Single replacements in a minibinder against a DUF86 domain-containing protein

The target is a DUF86 domain-containing protein from Actinomycetes.

Target sequence: MRTDAELAREALAHLDILRAHLDRGDYSDVLISDAVNMRLAAAIEVIERTSDDFRERAFGDRWKDIWSTRNRIAHGYAAVDGTILRATIENDLPAFESALRILLT

Starting binder sequence: MKLREFLREFREIMREYRRERYRILFGDGEYEGADDETKTTALSAADRAAFAEVKALLKEYDLDPEILAYLKADTPKLGFPFGAVVAAVLEEVE

The two are predicted to dock like this:
Amino acid sequence: MRTDAELAREALAHLDILRAHLDRGDYSDVLISDAVNMRLAAAIEVIERTSDDFRERAFGDRWKDIWSTRNRIAHGYAAVDGTILRATIENDLPAFESALRILLT
Amino acid sequence: MKLREFLREFREIMREYRRERYRILFGDGEYEGADDETKTTALSAADRAAFAEVKALLKEYDLDPEILAYLKADTPKLGFPFGAVVAAVLEEVE
């Protein structure tokens, strides 16, 4: 069974690949945005497997909103909500990463 | 003044939006017992409604540069996911 720390590192690895995609192209390109969205969803799915205590310490009450973002992608709303999802990545992803990194130290 | 009046209306929009997301996420009222697909559909609709309402309000105030600048600076303080919706509106109207 993977520890919370191992899962958090796996999630951060997905986010590293996400950033590599954004270095190659613009989010307005459907091939780039599909890859970015899939890596975001994968990172959140990995965090869902951490303990409740880990998620409470990292995200508190915001976890349900974070999980809803993954569900948006999984249920095919990424194209419809693309402008909002792009803004989420640009404005909120750094805080998501920071919360994980803080608990790994 | 124009900014103060805008902010009163904006805060009303955001208060109702926060309340609706809470109802959906925690399964209150019509969402009691709702599955993930139903909740996801409702959340998408709520986010788009908030997007449309904030955009319409900004247009009502003629996309006033002072109001736009204020919201742009204030957006990070709104917290996830509310700031992202406002940021998306600001990007669209610019």

All structures and effects on binding described here come from computation, not experiment.

The first mutant changes P to Y at position 81 of the starting binder, and predicted affinity decreases sharply. In the parent, P81 in helix 4 rests against target D65, whereas the mutant cannot be placed reliably on the target. The site may lack room for an aromatic ring, or may depend on the rigid backbone of proline.

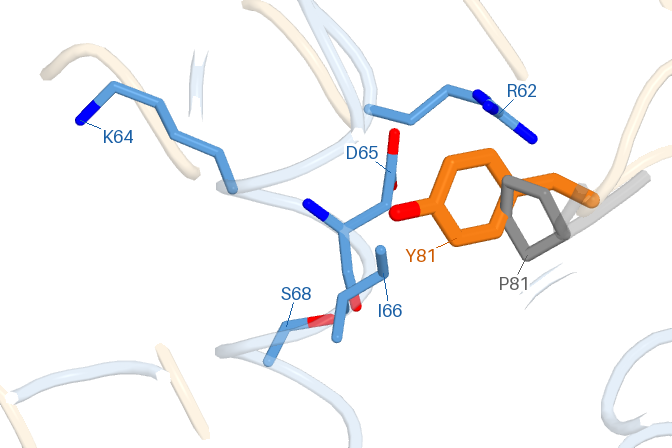
P to Y at position 81, overlaid on the parent's pose, with the old side chain gray, the new one orange and target residues, including K64, D65 and I66, blue. Only one of the repeated predictions is pictured each time, with dashes for its possible hydrogen bonds; the text goes by what most predictions agree on, which may be fewer bonds.

Changing A to I at position 84, also in helix 4, greatly decreases predicted affinity. The alanine lies against target A87 and T88, and isoleucine leaves the binding mode uncertain. A methyl group probably fits this close approach where a branched side chain cannot.

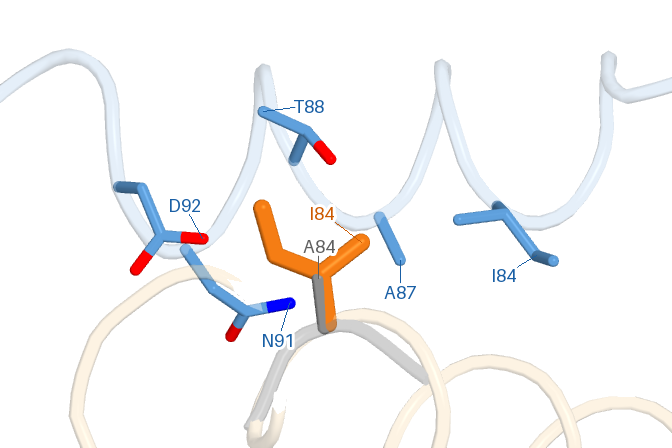
A to I at position 84, overlaid on the parent's pose near target A87 and T88.

A large decrease in predicted affinity follows the replacement of T to D at position 40. In helix 2, T40 contacts target N71, H75 and Y77, but no dependable complex emerges with aspartate. Losing the methyl group and partly burying a charge could both be costly.

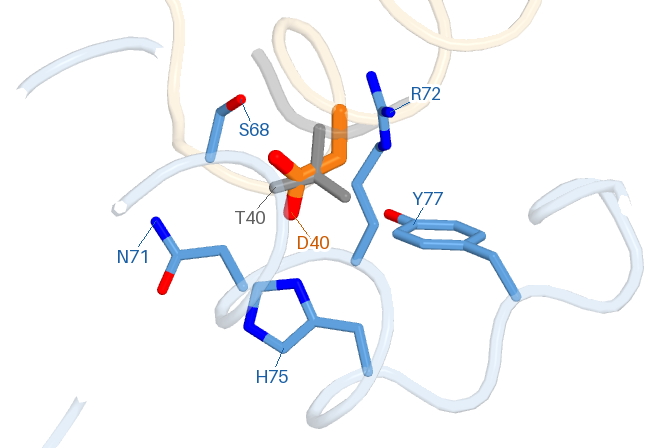
T to D at position 40, with target N71, H75 and Y77.

With F to L at position 80, predicted affinity decreases steeply. This loop phenylalanine touches target D65, I66, T88 and D92. The mutant has no well-defined placement, suggesting that leucine, although hydrophobic, cannot cover the same surface.

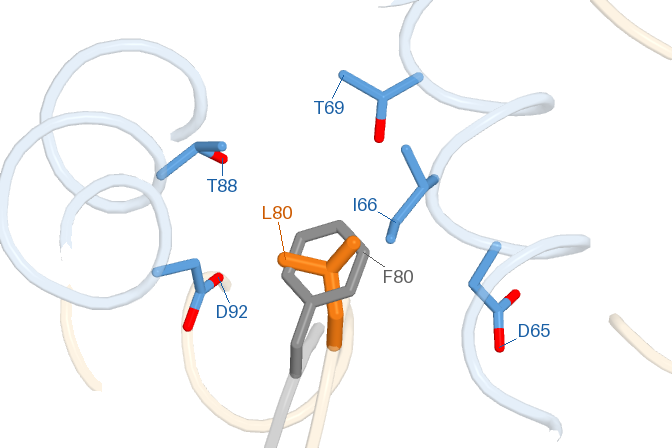
F to L at position 80, with target D65, I66, T88 and D92.

With D to E at position 36, predicted affinity increases. The helix 2 aspartate only grazes target W67, N71 and H75, while glutamate lies against W67 and N71 and hydrogen bonds to both. Its extra methylene apparently brings the carboxylate within reach. Binder F51 also gains contact with target V80, and this mutant becomes the parent.

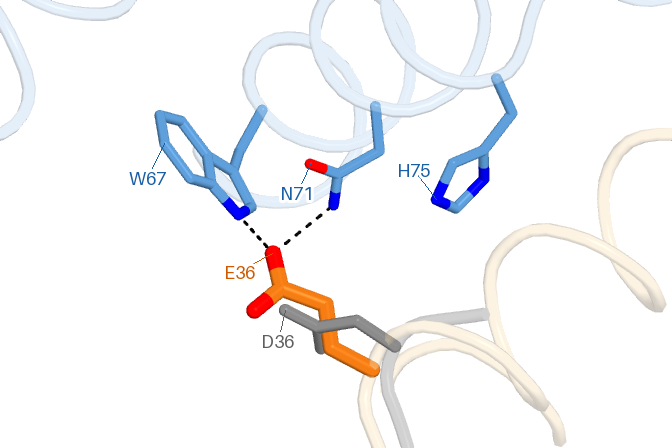
D to E at position 36, with target W67, N71 and H75.

The replacement of S to W at position 44 strongly decreases predicted affinity. S44, in helix 2, sits against target Y77 and hydrogen bonds to target D81. Tryptophan gives no reliable complex, plausibly because it removes the hydroxyl and crowds the site.

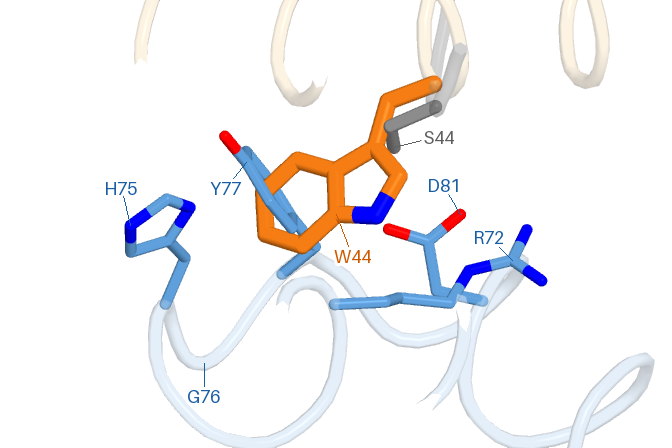
S to W at position 44, overlaid on the parent's pose near target R72, Y77 and D81.

Changing E to R at position 91 strongly increases predicted affinity. The helix 4 glutamate places its negative charge near target E90. Arginine forms a salt bridge there and lies along target R86, so turning repulsion into attraction seems to outweigh the proximity of two positive charges. Elsewhere, binder S44 gains contact with target R72, and binder F51 leaves target V80. This mutant is the new parent.

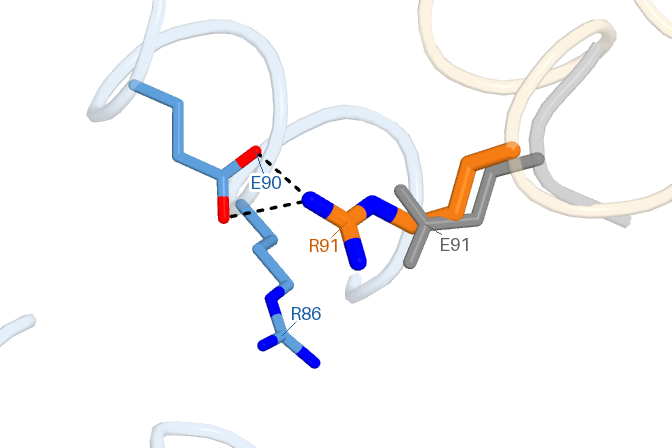
E to R at position 91, with target R86 and E90.

For R to D at position 91, the decrease in predicted affinity is large. The salt bridge to target E90 and the contact with target R86 disappear, and an acid again faces E90, supporting the view that charge matters here.

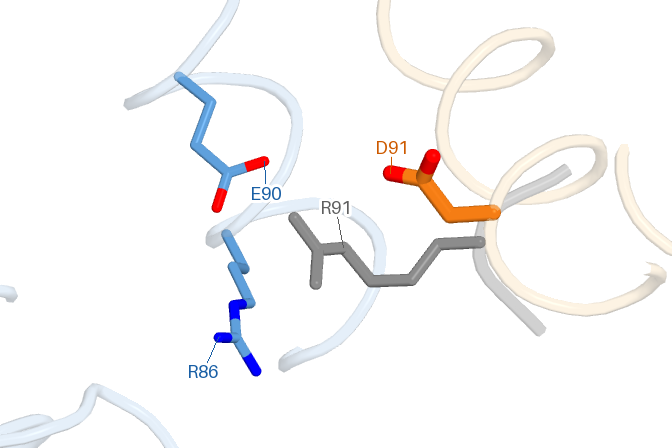
R to D at position 91, with target R86 and E90.

T to D at position 40, now in the parent carrying E36 and R91, again decreases predicted affinity greatly. Aspartate keeps contact with target N71 and R72 and hydrogen bonds to target H75, but loses target Y77. Binder L43 gains contact with R72, while binder S44 loses R72 and Y77, and binder E36 loses its hydrogen bond to target W67. The new contacts apparently cannot repay the disturbed packing.

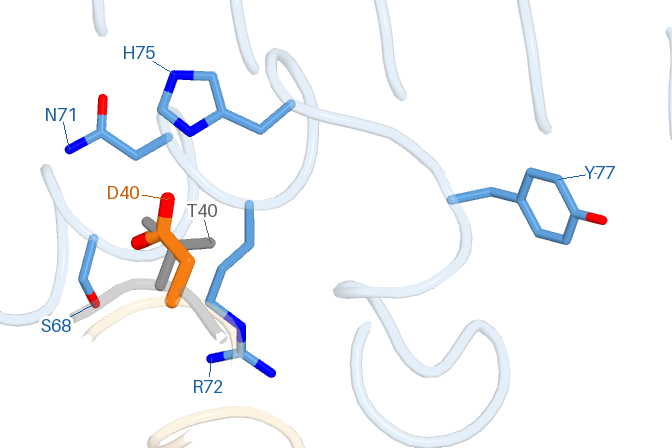
T to D at position 40, with target N71, R72, H75 and Y77.

When the replacement is T to R at position 41, predicted affinity increases. The helix 2 threonine both touches and hydrogen bonds to target Y77. Arginine keeps only the packing, and binder E36 loses its hydrogen bond to target W67, so the contacts do not explain the gain. R41 is carried forward in the parent.

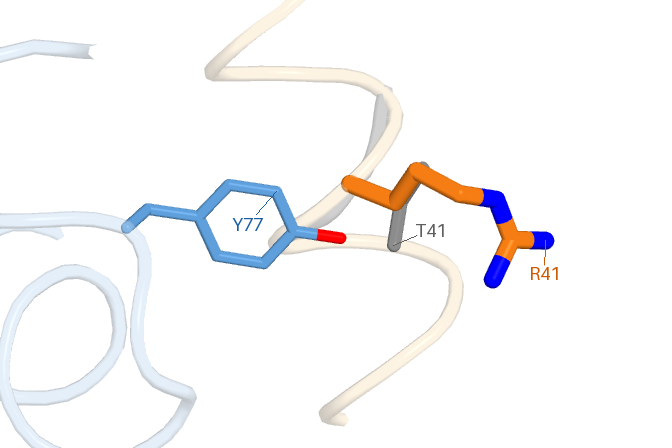
T to R at position 41, with target Y77.

L to V at position 43 leaves predicted affinity essentially unchanged. Both side chains, in helix 2, merely brush target S68 and R72. Binder E36 loses packing with target N71 and a hydrogen bond to target H75, and binder S44 loses contact with R72, without evident cost. The parent keeps leucine.

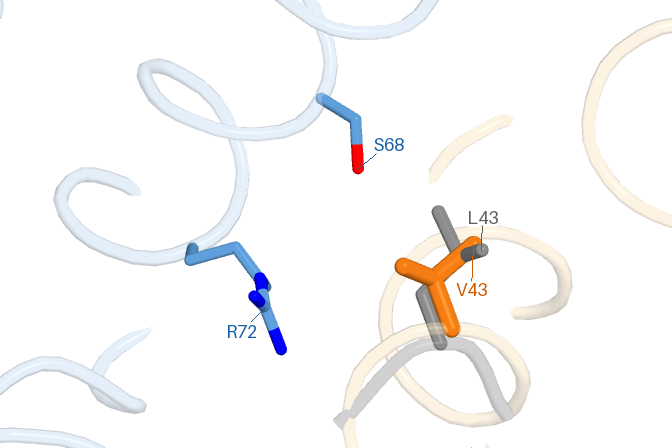
L to V at position 43, with target S68 and R72.

The mutant with F to N at position 80 shows a steep decrease in predicted affinity. The ring spanning target D65, I66, T88 and D92 is gone, and the binding mode becomes uncertain. Together with the leucine result, this suggests a need for a broad aromatic side chain.

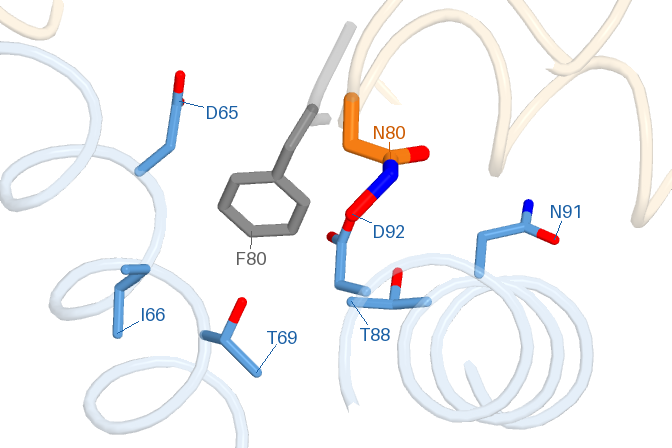
F to N at position 80, with target D65, I66, T88 and D92.

Changing R to L at position 91 sharply decreases predicted affinity. Leucine cannot form the salt bridge to target E90, and no trustworthy complex is obtained. Simply avoiding a negative charge here appears insufficient.

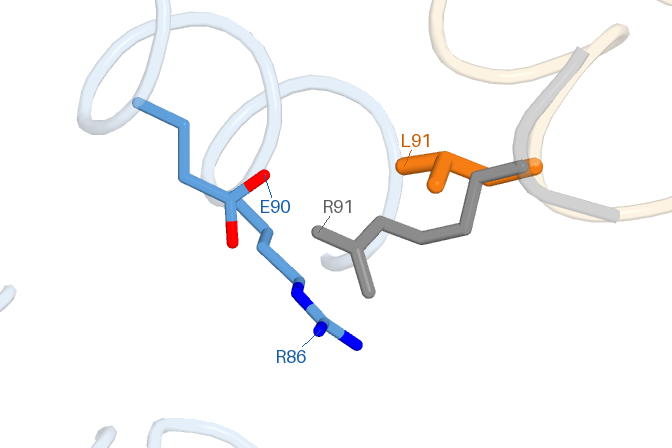
R to L at position 91, with target R86 and E90.

With L to E at position 25, in helix 1, predicted affinity holds about steady. Leucine contacts target K64 and D65. Glutamate retains K64 and hydrogen bonds to target S68, but brings a like charge near D65, and these effects may cancel. Binder A88 also gains contact with target T83. The parent is retained.

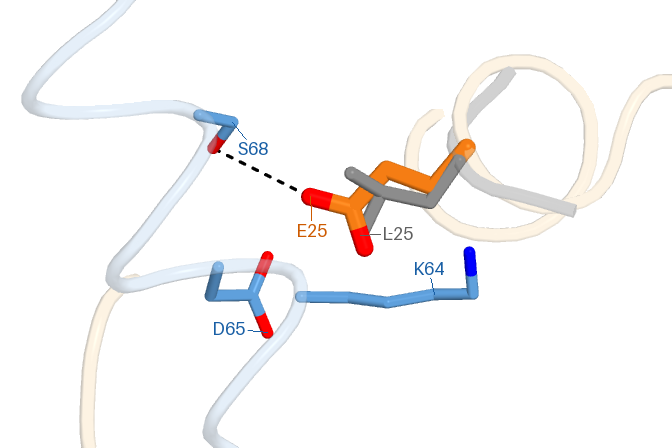
L to E at position 25, with target K64, D65 and S68.

L to Y at position 25 produces a large decrease in predicted affinity. Yet tyrosine keeps the contacts with target K64 and D65, adds target S68 and hydrogen bonds to the latter two, while binder A88 gains target T83. These added contacts leave the loss unexplained.

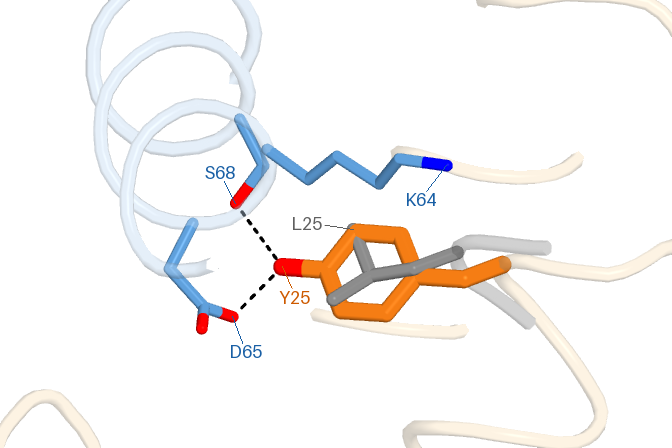
L to Y at position 25, with target K64, D65 and S68.

On changing L to F at position 43, predicted affinity decreases greatly. Leucine scarcely reaches target S68 and R72, but with phenylalanine the binder has no reliable placement. Since valine is tolerated, excess bulk is a likely cause.

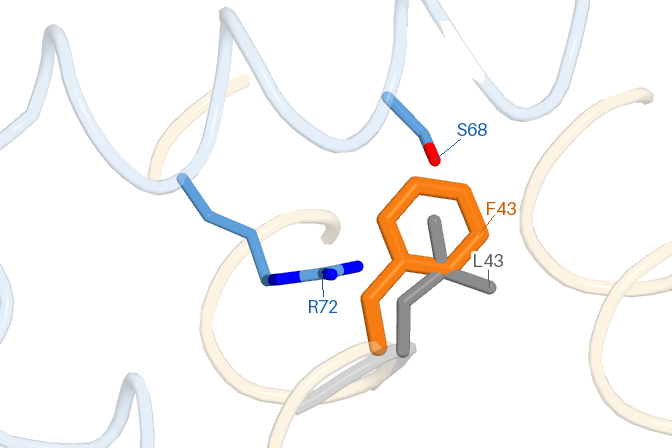
L to F at position 43, with target S68 and R72.

The best design combines D to E at position 36, T to R at position 41 and E to R at position 91. Its predicted affinity is far above that of the starting binder, and its interface is modelled with confidence.

Final binder sequence: MKLREFLREFREIMREYRRERYRILFGDGEYEGADEETKTRALSAADRAAFAEVKALLKEYDLDPEILAYLKADTPKLGFPFGAVVAAVLREVE

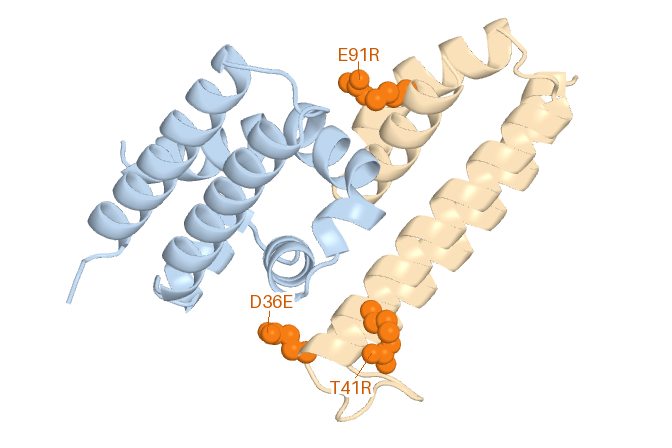
The final complex, with the target pale blue, the binder pale orange and binder side chains E36, R41 and R91 as orange spheres.

The predictions favor a binder that complements this target's charges. Arginine at position 91 pairs with target E90, and glutamate at position 36 reaches target R70, N71 and H75 in the final model. Binder R21, D47 and R48 form salt bridges with target D65, R72 and D81, respectively, although no mutant tests them. Arginine is also preferred to threonine at position 41, beside target Y77, for reasons that remain unclear.

For packing, the predictions favor an aromatic F80 and compact T40, S44, P81 and A84 on the binder. They tolerate leucine or glutamate at position 25 and leucine or valine at position 43. They argue against acids or leucine at position 91, aspartate at position 40, smaller side chains at position 80, and added bulk at positions 25, 43, 44, 81 and 84.